Reading a nanobody interface, swap by swap

The target is a periplasmic protein from Prevotella, and the sequence used here may be only one domain of it. The site is mostly helical, mixing hydrophobic side chains with acidic and basic ones. The binder is a nanobody (VHH) of 120 residues, numbered sequentially rather than by an antibody scheme.

Target sequence: MKKIVLTMVALLSMNLAYAGSGIAAPADEAKVYDMSVNYRKLGMCLGLDYDQMDAVEMIHKRFCDDMMEAAAAEKDKQEELLQKAVLRDLRYMRAVLDQRQYRKYQQLLNVTLRNRGLIK

Starting nanobody: EVQLVESGGGLVQPGGSLRLSCTTSTSLSSFLIMGWYRQAPGKQRELVASITSGGATNYADSMKGRFTISRDNARNTVFLEMNNLTTEDTAVYYCNAIRLTGGDDLREYWGQGTQVTVSS

Co-folded model of the target and the binder:
């Protein structure tokens, strides 16, 4: 539990500038949808081989774009767009990740979304 | 524009083997990942196997050791060799491909499916 949470924090710490701006409401909203990661650290965490790394990076970049699209949408559409983005990401990741890697990816994603207040 | 055409399905006895083929209308190197999914009556569509443009393979755990995915770039064809078939392998088998287009735009394509029936 703590090890997984610490790993997710390290992978997602690229956006600390939003937290320090003093513009809390708009910056906080955009920040929680920003799923940018360090892909080398993600690859090490999941145990990716070199050939998986390129595919995972491309799929995840699409997911980041989908999430920022959700953040920019009208409030009453954000949850629907978020659900679509997550389902698409997981479906594509299942194709490239083996079952163990995929389960770990799902855990990392679910913890991140919960900690950001985007689910449950 | 992009077309995936499956072949090689049919009726086979338990313990038998089949080889499915999926031929694409474009170079296999244009796809980030290709794979096979299956759907049995009353069940959800599930991943069977996938292969990346670089040749890395991924198998659902229940198919490991019995099924082999491969490709022939010269013929624009991805194969699924299925051995030691049982009645539980009866399903429609679908070719699937994910293509990277224009930066980070991912497009997904499906074949029409080919029936595999394992019956004595």
């Amino acid at each position: 539990m703590k090890k997984i949470v610490l790993t997710m924090v390290a992978l997602l710490s690229m956006n600390l500038a939003y937290a320090g701006s003093g513009i809390a409401a708009p910056a906080d909203e955009a920040k929680v949808y920003d799923m940018s990661v360090n892909y080398r650290k993600l690859g090490m965490c999941l145990g990716l081989d070199y050939d998986q790394m390129d595919a995972v990076e491309m799929i995840h970049k699409r997911f980041c774009d989908d999430m920022m699209e959700a953040a920019a949408a009208e409030k009453d559409k954000q949850e629907e767009l978020l659900q679509k983005a997550v389902l698409r990401d997981l479906r594509y990741m299942r194709a490239v990740l083996d079952q163990r890697q995929y389960r770990k990816y799902q855990q990392l994603l679910n913890v991140t979304l919960r900690n950001r207040g985007l689910i449950k | 524009e992009v077309q995936l055409v499956e072949s090689g399905g049919g009726l086979v006895q338990p313990g038998g083997s089949l080889r499915l083929s999926c031929t694409t209308s474009t170079s296999l190197s244009s796809f980030l990942i290709m794979g096979w999914y299956r759907q049995a009556p009353g069940k959800q569509r599930e991943l069977v196997a996938s292969i990346t443009s670089g040749g890395a393979t991924n198998y659902a755990d229940s198919m490991k050791g019995r099924f082999t995915i491969s490709r022939d770039n010269a013929r624009n064809t991805v194969f699924l060799e299925m051995n030691n078939l049982t009645t539980e392998d009866t399903a429609v088998y679908y070719c699937n491909a994910i293509r990277l287009t224009g930066g980070d735009d991912l497009r997904e394509y499906w074949g029409q499916g080919t029936q595999v029936t394992v019956s004595s």

Nothing here was measured: every structure and every outcome is a computer prediction.

At the start, the nanobody's CDR1 loop rests on target A55, M58 and A95. CDR2 reaches target D51 and the stretch from R94 to L97, while CDR3 lies against target I59, R62, D65, R91 and Y92. Each round makes its swaps in the best design so far and is judged against it. Swapped residues always belong to the nanobody.

We begin with N58->Y in CDR2, where the asparagine hydrogen-bonds to the backbone of target R94, A95 and L97. The swap is predicted to be very harmful, leaving no reliable binding pose. A compact amide can both donate and accept hydrogen bonds close to a backbone, and a bulky tyrosine probably cannot reproduce that geometry.

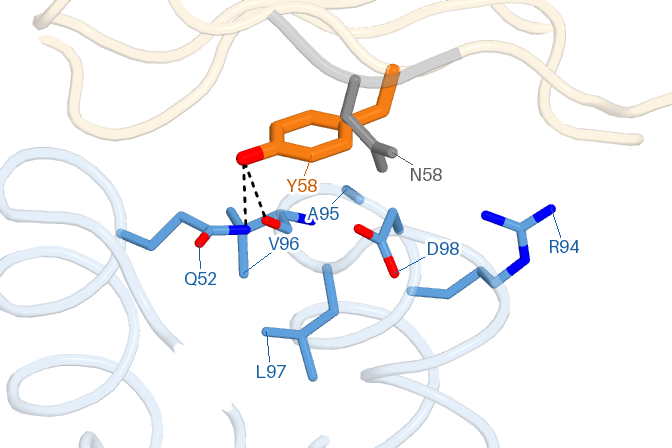
N58->Y near target R94, A95 and L97, with the old side chain gray, the new one orange and target residues blue. In every panel, a dashed line is a polar contact in that particular model; the text follows the consensus of the predictions, so the two can differ.

Next comes T52->K/G54->H, both in CDR2. T52 packs against target V96, and G54 only grazes target D51. The pair is predicted to be severely harmful, and the nanobody has no dependable placement. Two larger side chains may crowd the loop, though either could be responsible alone.

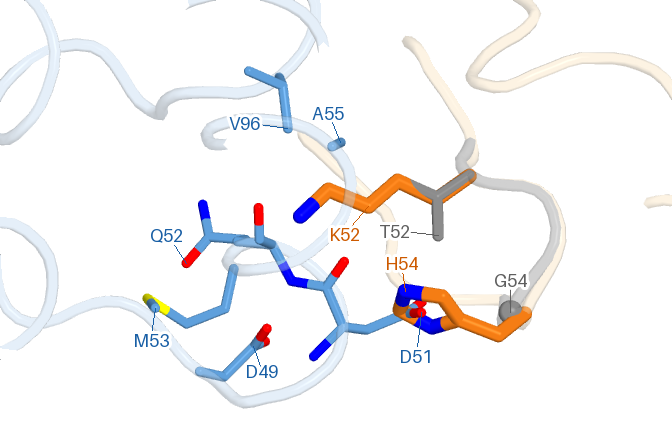
T52->K/G54->H overlaid on the earlier design's pose, near target D51, Q52 and V96.

In CDR3, I98->M replaces an isoleucine that leans on target Y92. This is predicted to be harmful. Methionine still reaches Y92, but nanobody L32 loses target A55. The stiffer, branched isoleucine may be better at holding the neighboring loops in position.

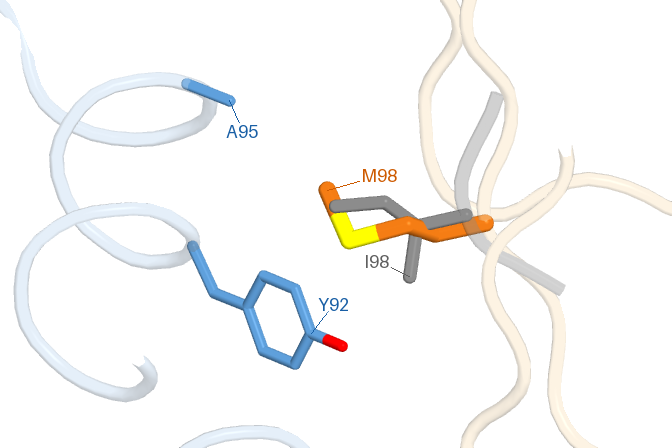
I98->M beside target Y92 and A95.

L32->M/D104->S alters a CDR1 leucine lying on target A55 and M58, and a CDR3 aspartate close to the like-charged target D65. The combination is predicted to be harmless, with no real gain, and is not kept. M32 touches target M58 and I59, while S104 hydrogen-bonds to D65 and, through backbone, to target R62. Relief of charge repulsion might be offset by a poorer fit at 32, or both effects might be small.

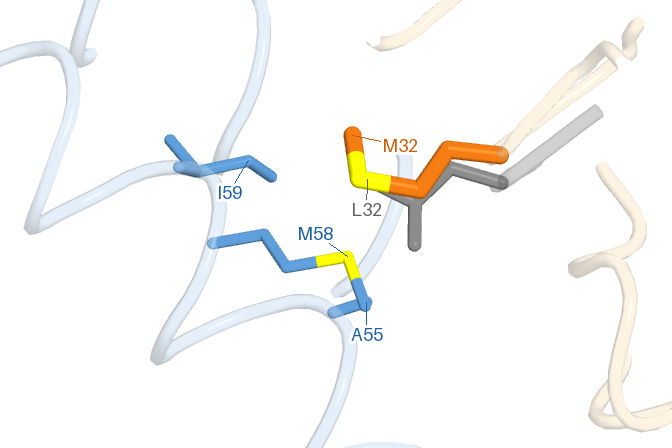
L32->M among target A55, M58 and I59.

T52->A trims the threonine that touches target V96. Small as it is, the swap is predicted to be very harmful, and no convincing complex forms. Since it comes alone, it shows that this position matters, probably because a branched side chain fills space or braces CDR2 in a way alanine cannot.

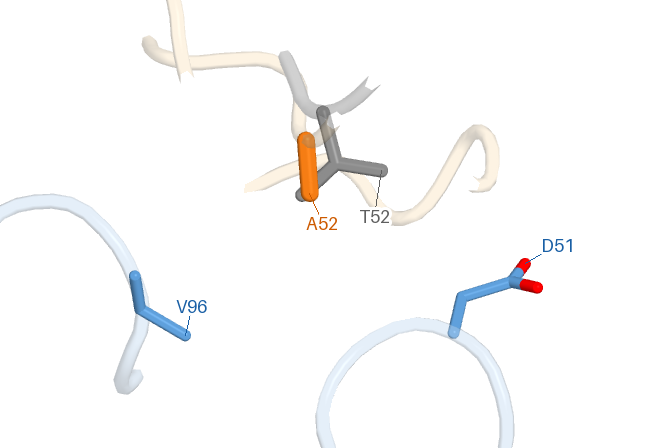
T52->A near target D51 and V96.

M34->T/T52->I pairs a CDR1 residue that has no consistent target contact with that same threonine against V96. The result is predicted to be helpful, and both swaps enter the best design so far. I52 packs on target D51, nanobody S50 gains packing on target A95, and T34 still makes no stable contact. Isoleucine keeps threonine's branching and adds hydrophobic bulk, which may seat CDR2 better, but T34 could also contribute from within the fold.

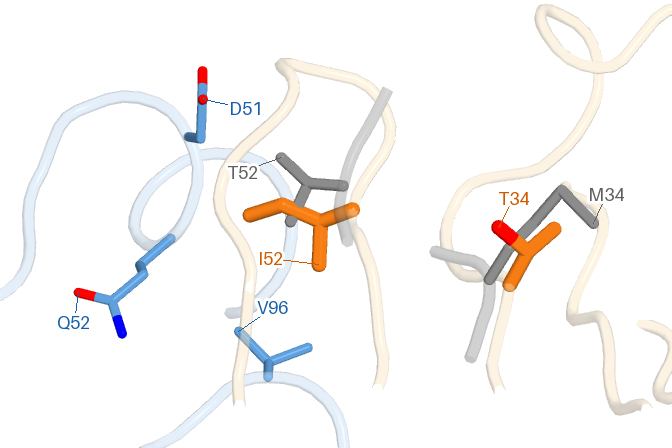
T52->I/M34->T, with target D51, Q52 and V96.

The following round, L32->W, enlarges the leucine on target A55 and M58. It is predicted to be strongly harmful. Tryptophan touches the same residues, yet its neighbor I33 comes off target A95. The large ring may prop CDR1 away from the surface, so retaining a contact does not guarantee retaining the fit.

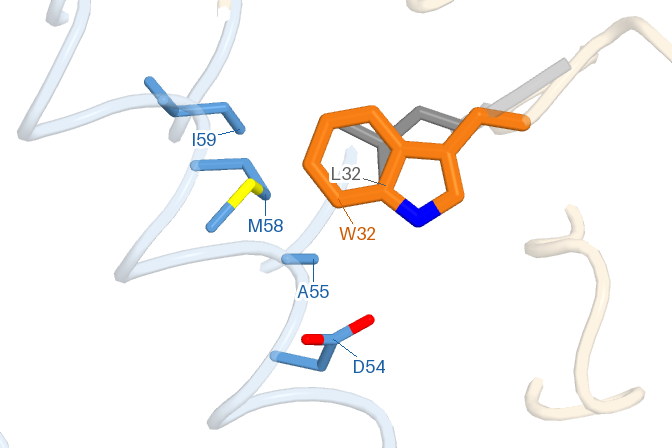
L32->W against target A55, M58 and I59.

G55->S/E108->K changes a CDR2 glycine that brushes target D51, and a CDR3 glutamate that forms a salt bridge with target R91 and packs on Y92. Together they are predicted to be very harmful, with no trustworthy pose. Putting a positive charge opposite R91 is the obvious suspect, although the loop may also need glycine's flexibility.

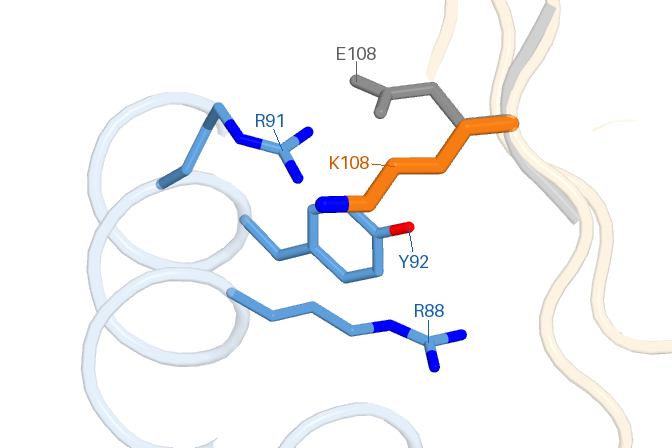
E108->K overlaid on the earlier design's pose, near target R88, R91 and Y92.

L106->I merely moves a branch point, in a CDR3 residue that packs on target I59, R62 and Y92 and makes a backbone hydrogen bond to R88. The change is predicted to be harmful. Isoleucine keeps the other contacts but misses I59, and nanobody N58 loses its bond to target A95. Leucine branches farther from the backbone, which seems to give it the reach this spot needs.

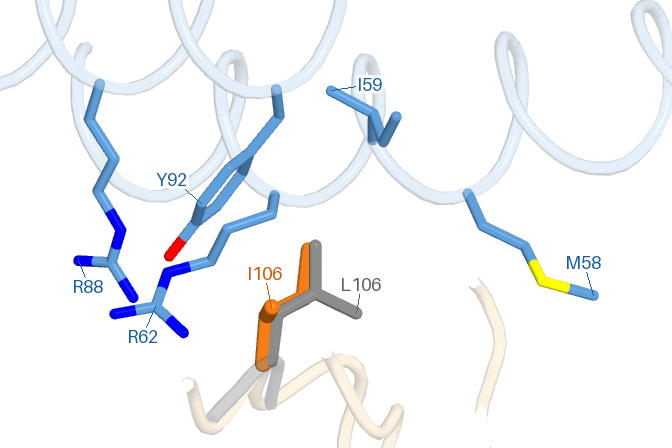
L106->I among target I59, R62, R88 and Y92.

S50->F/D104->Y introduces two aromatic rings. In CDR2, S50 packs on target A95 and hydrogen-bonds to its backbone, while D104 still sits near target D65. The pair is predicted to be severely harmful, and the binding pose becomes uncertain. Phenylalanine cannot make serine's hydrogen bond and may not fit its space, but the tyrosine's share is unknown.

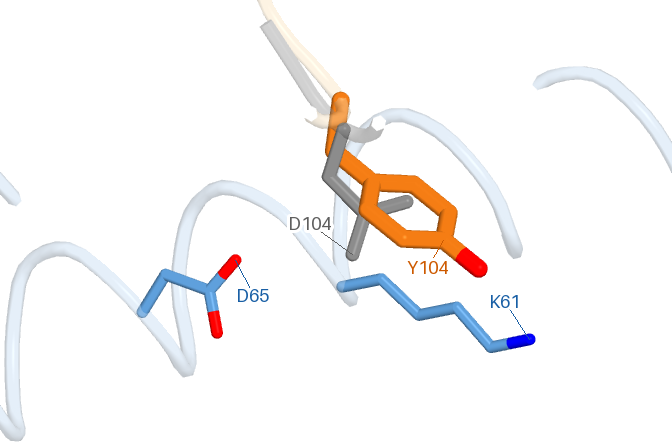
D104->Y near target K61 and D65.

With L32->V/I98->W, the side chain on target A55 and M58 shrinks and the one on target Y92 grows. This is predicted to be very harmful, and no credible pose emerges. Valine may fall short, tryptophan may crowd the interface, or both.

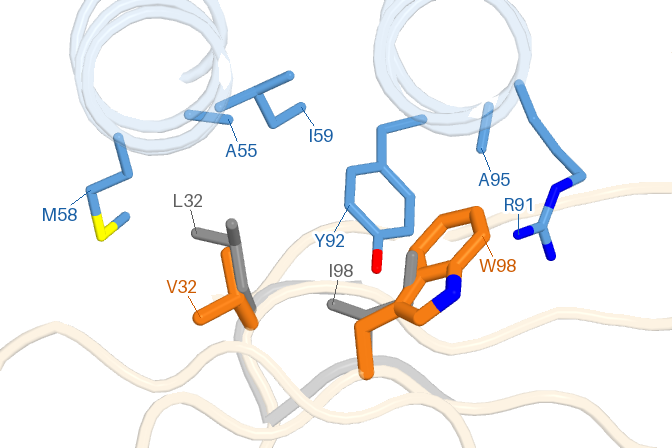
L32->V/I98->W near target A55, M58, I59 and Y92.

D104->N neutralizes the aspartate facing target D65 while keeping its shape. The swap is predicted to be helpful and is carried forward. N104 hydrogen-bonds to D65 and packs on target K61, although nanobody D105 loses its salt bridge to target R62 in this model. The likely gain is that a repulsive neighbor becomes a hydrogen-bond partner. Serine offered something similar earlier, but its effect was entangled with L32->M.

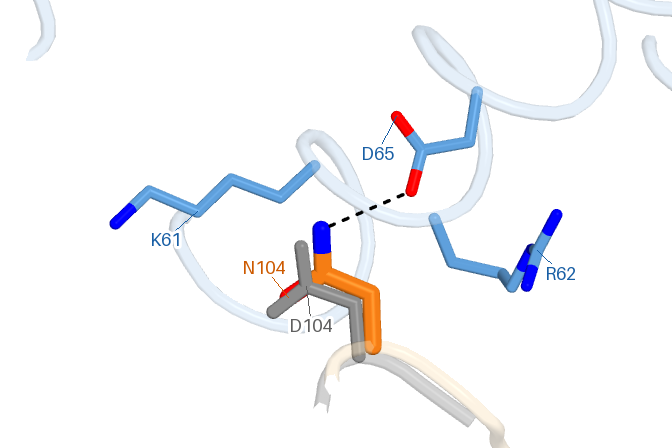
D104->N with target K61, R62 and D65.

In G54->S/L100->H, the CDR2 glycine hardly meets target D51, and the CDR3 leucine rests on target M58. The two together are predicted to be helpful, and both join the best design so far. S54 packs on D51 and hydrogen-bonds to its backbone, while H100 stays on M58. Nanobody N104 gains packing on target D65, and L106 on M58. In exchange, I52 eases off target D51 and Q52, and nanobody A56 loses a backbone bond to D51. Serine's new bond and closer CDR3 packing are both plausible causes.

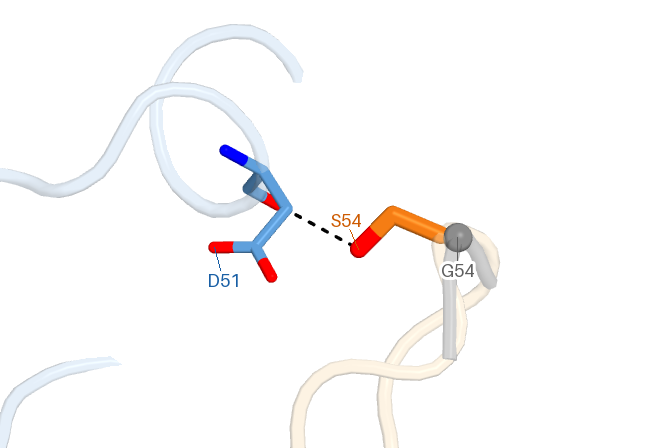
G54->S beside target D51.

Now consider I52->V/N104->K. I52 has only glancing contacts around target D51 and V96, whereas N104 packs on target K61 and D65 and hydrogen-bonds to R62 and D65. These swaps are predicted to be harmful. V52 packs on V96, but K104 just skims R62, and nanobody L106 loses target M58. Lysine forms no salt bridge with D65, perhaps because K61 and R62 repel it, though the valine may also cost something.

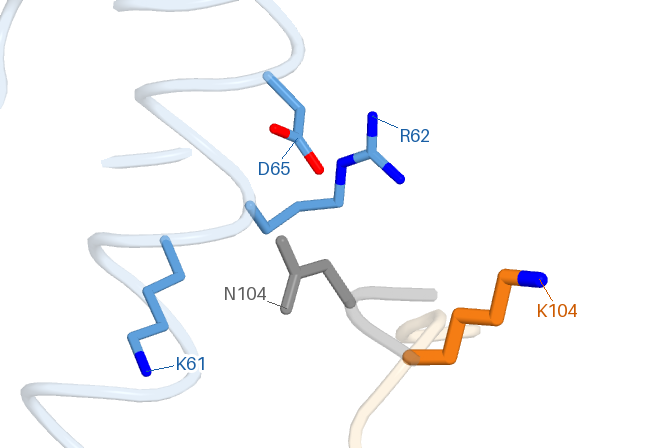
N104->K near target K61, R62 and D65.

S50->G/S54->L replaces the serines that hydrogen-bond to the backbone of target A95 and D51, respectively. The outcome is predicted to be harmful. G50 scarcely reaches A95, and L54 packs on target D51 and D54. Nanobody L47 gains target A95, and I52 gains target D51 and A55. Apparently this extra packing does not make up for the lost hydroxyls, or leucine sits poorly among acidic residues.

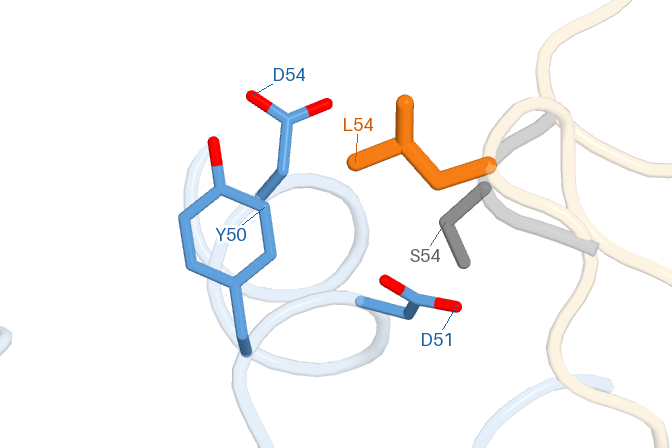
S54->L near target Y50, D51 and D54.

A56->R lengthens a CDR2 alanine that touches target D51. It is predicted to be harmless but no improvement, so alanine stays. Arginine packs on target D49, D51 and Q52 and forms a salt bridge with D49. Nanobody I52 regains D51, while S54 loses its bond there. The gains and losses may cancel, and an exposed salt bridge is often worth little in water.

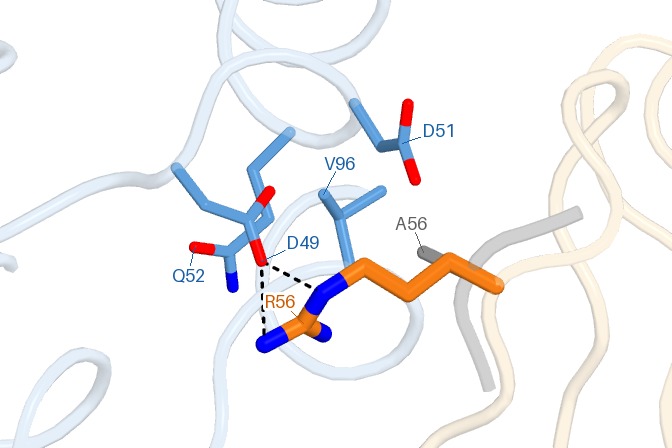
A56->R with target D49, D51 and Q52.

L32->I/N104->Q makes two conservative changes. L32 now spans target A55, M58 and I59, and N104 lies against target K61, R62 and D65. The pair is predicted to be harmful. I32 retains only M58, and Q104 packs on K61, R62 and D65 and keeps the backbone bond to R62, but loses the hydrogen bond to D65. A shifted branch or an overlong amide could each explain the decline.

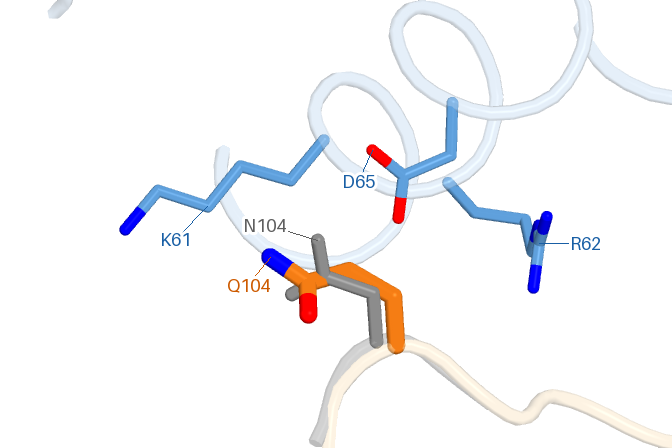
N104->Q among target K61, R62 and D65.

I33->L/E108->A changes the CDR1 isoleucine on target A95 and V96, along with the glutamate that meets target R91 and Y92. This is predicted to be harmful. L33 keeps the same partners and A108 still touches Y92, but the salt bridge is gone. Nanobody S54 also loses its bond to target D51 as I52 moves onto it. The missing charge pair is the simplest explanation and agrees with the E108->K round, though neither round isolates it.

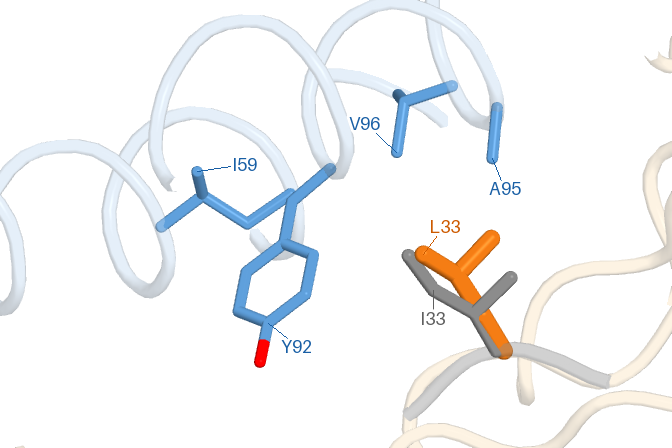
I33->L near target Y92, A95 and V96.

N58->R/H100->F replaces the asparagine bonded to the backbone of target R94, A95 and L97, and the histidine on target M58. The combination is predicted to be harmful. R58 packs along target A95 to L97 and bonds to the backbone of V96 instead, while F100 remains on M58. Nanobody I52 gains target D51, but S54 loses its bond there, N104 its packing on target D65, and L106 its contact with M58. As with tyrosine, losing asparagine's backbone bonds is a likely cost, and phenylalanine may add to it.

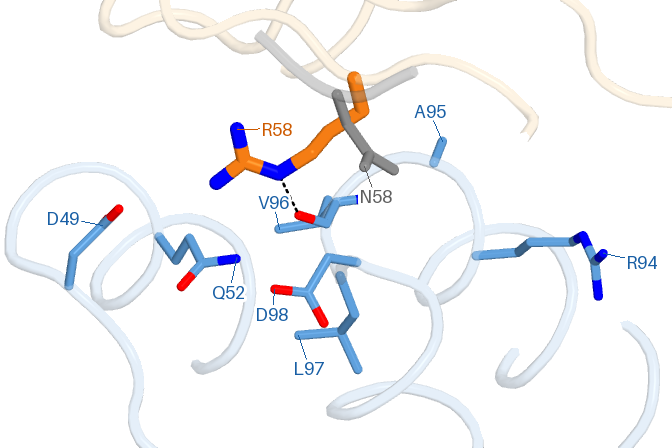
N58->R along target R94, A95, V96 and L97.

The best design overall carries M34->T/T52->I/G54->S/L100->H/D104->N. It is predicted to be a large improvement on the start, with a confidently modelled interface in which the salt bridge from nanobody D105 to target R62 is present again.

Final nanobody: EVQLVESGGGLVQPGGSLRLSCTTSTSLSSFLITGWYRQAPGKQRELVASIISSGATNYADSMKGRFTISRDNARNTVFLEMNNLTTEDTAVYYCNAIRHTGGNDLREYWGQGTQVTVSS

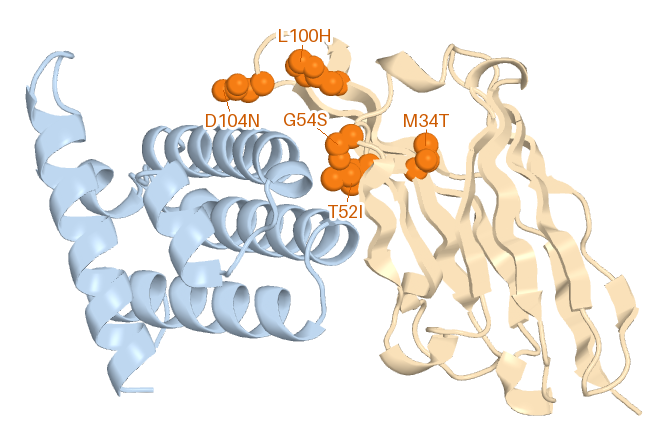
The whole final complex, with the target pale blue, the nanobody pale orange and side chains that differ from the start as orange spheres.

What does this target want from a binder? On its hydrophobic surface, the predictions favor closely fitted aliphatic side chains: nanobody L32 on target A55, M58 and I59, L106 on target M58, I59, R62 and Y92, and I98 on target Y92. Nanobody I33 covers target A95 and V96. Where the target offers backbone, they favor small polar residues, above all N58 for target R94, A95 and L97, with S50 at target A95 and S54 at target D51. Position 52 appears to need a branched side chain. The evidence for I52, S50, S54, T34 and H100 comes only from paired swaps.

Among the target's charged residues, the predictions favor a short neutral amide at nanobody 104, facing D65, and retain acidic D105 and E108 opposite R62 and R91. They argue against large aromatic rings at 32 and 58, alanine at 52 and an acid at 104, and less certainly against lysine at 104 or 108. Even near-identical replacements, such as isoleucine for leucine at 106, can weaken the predicted fit.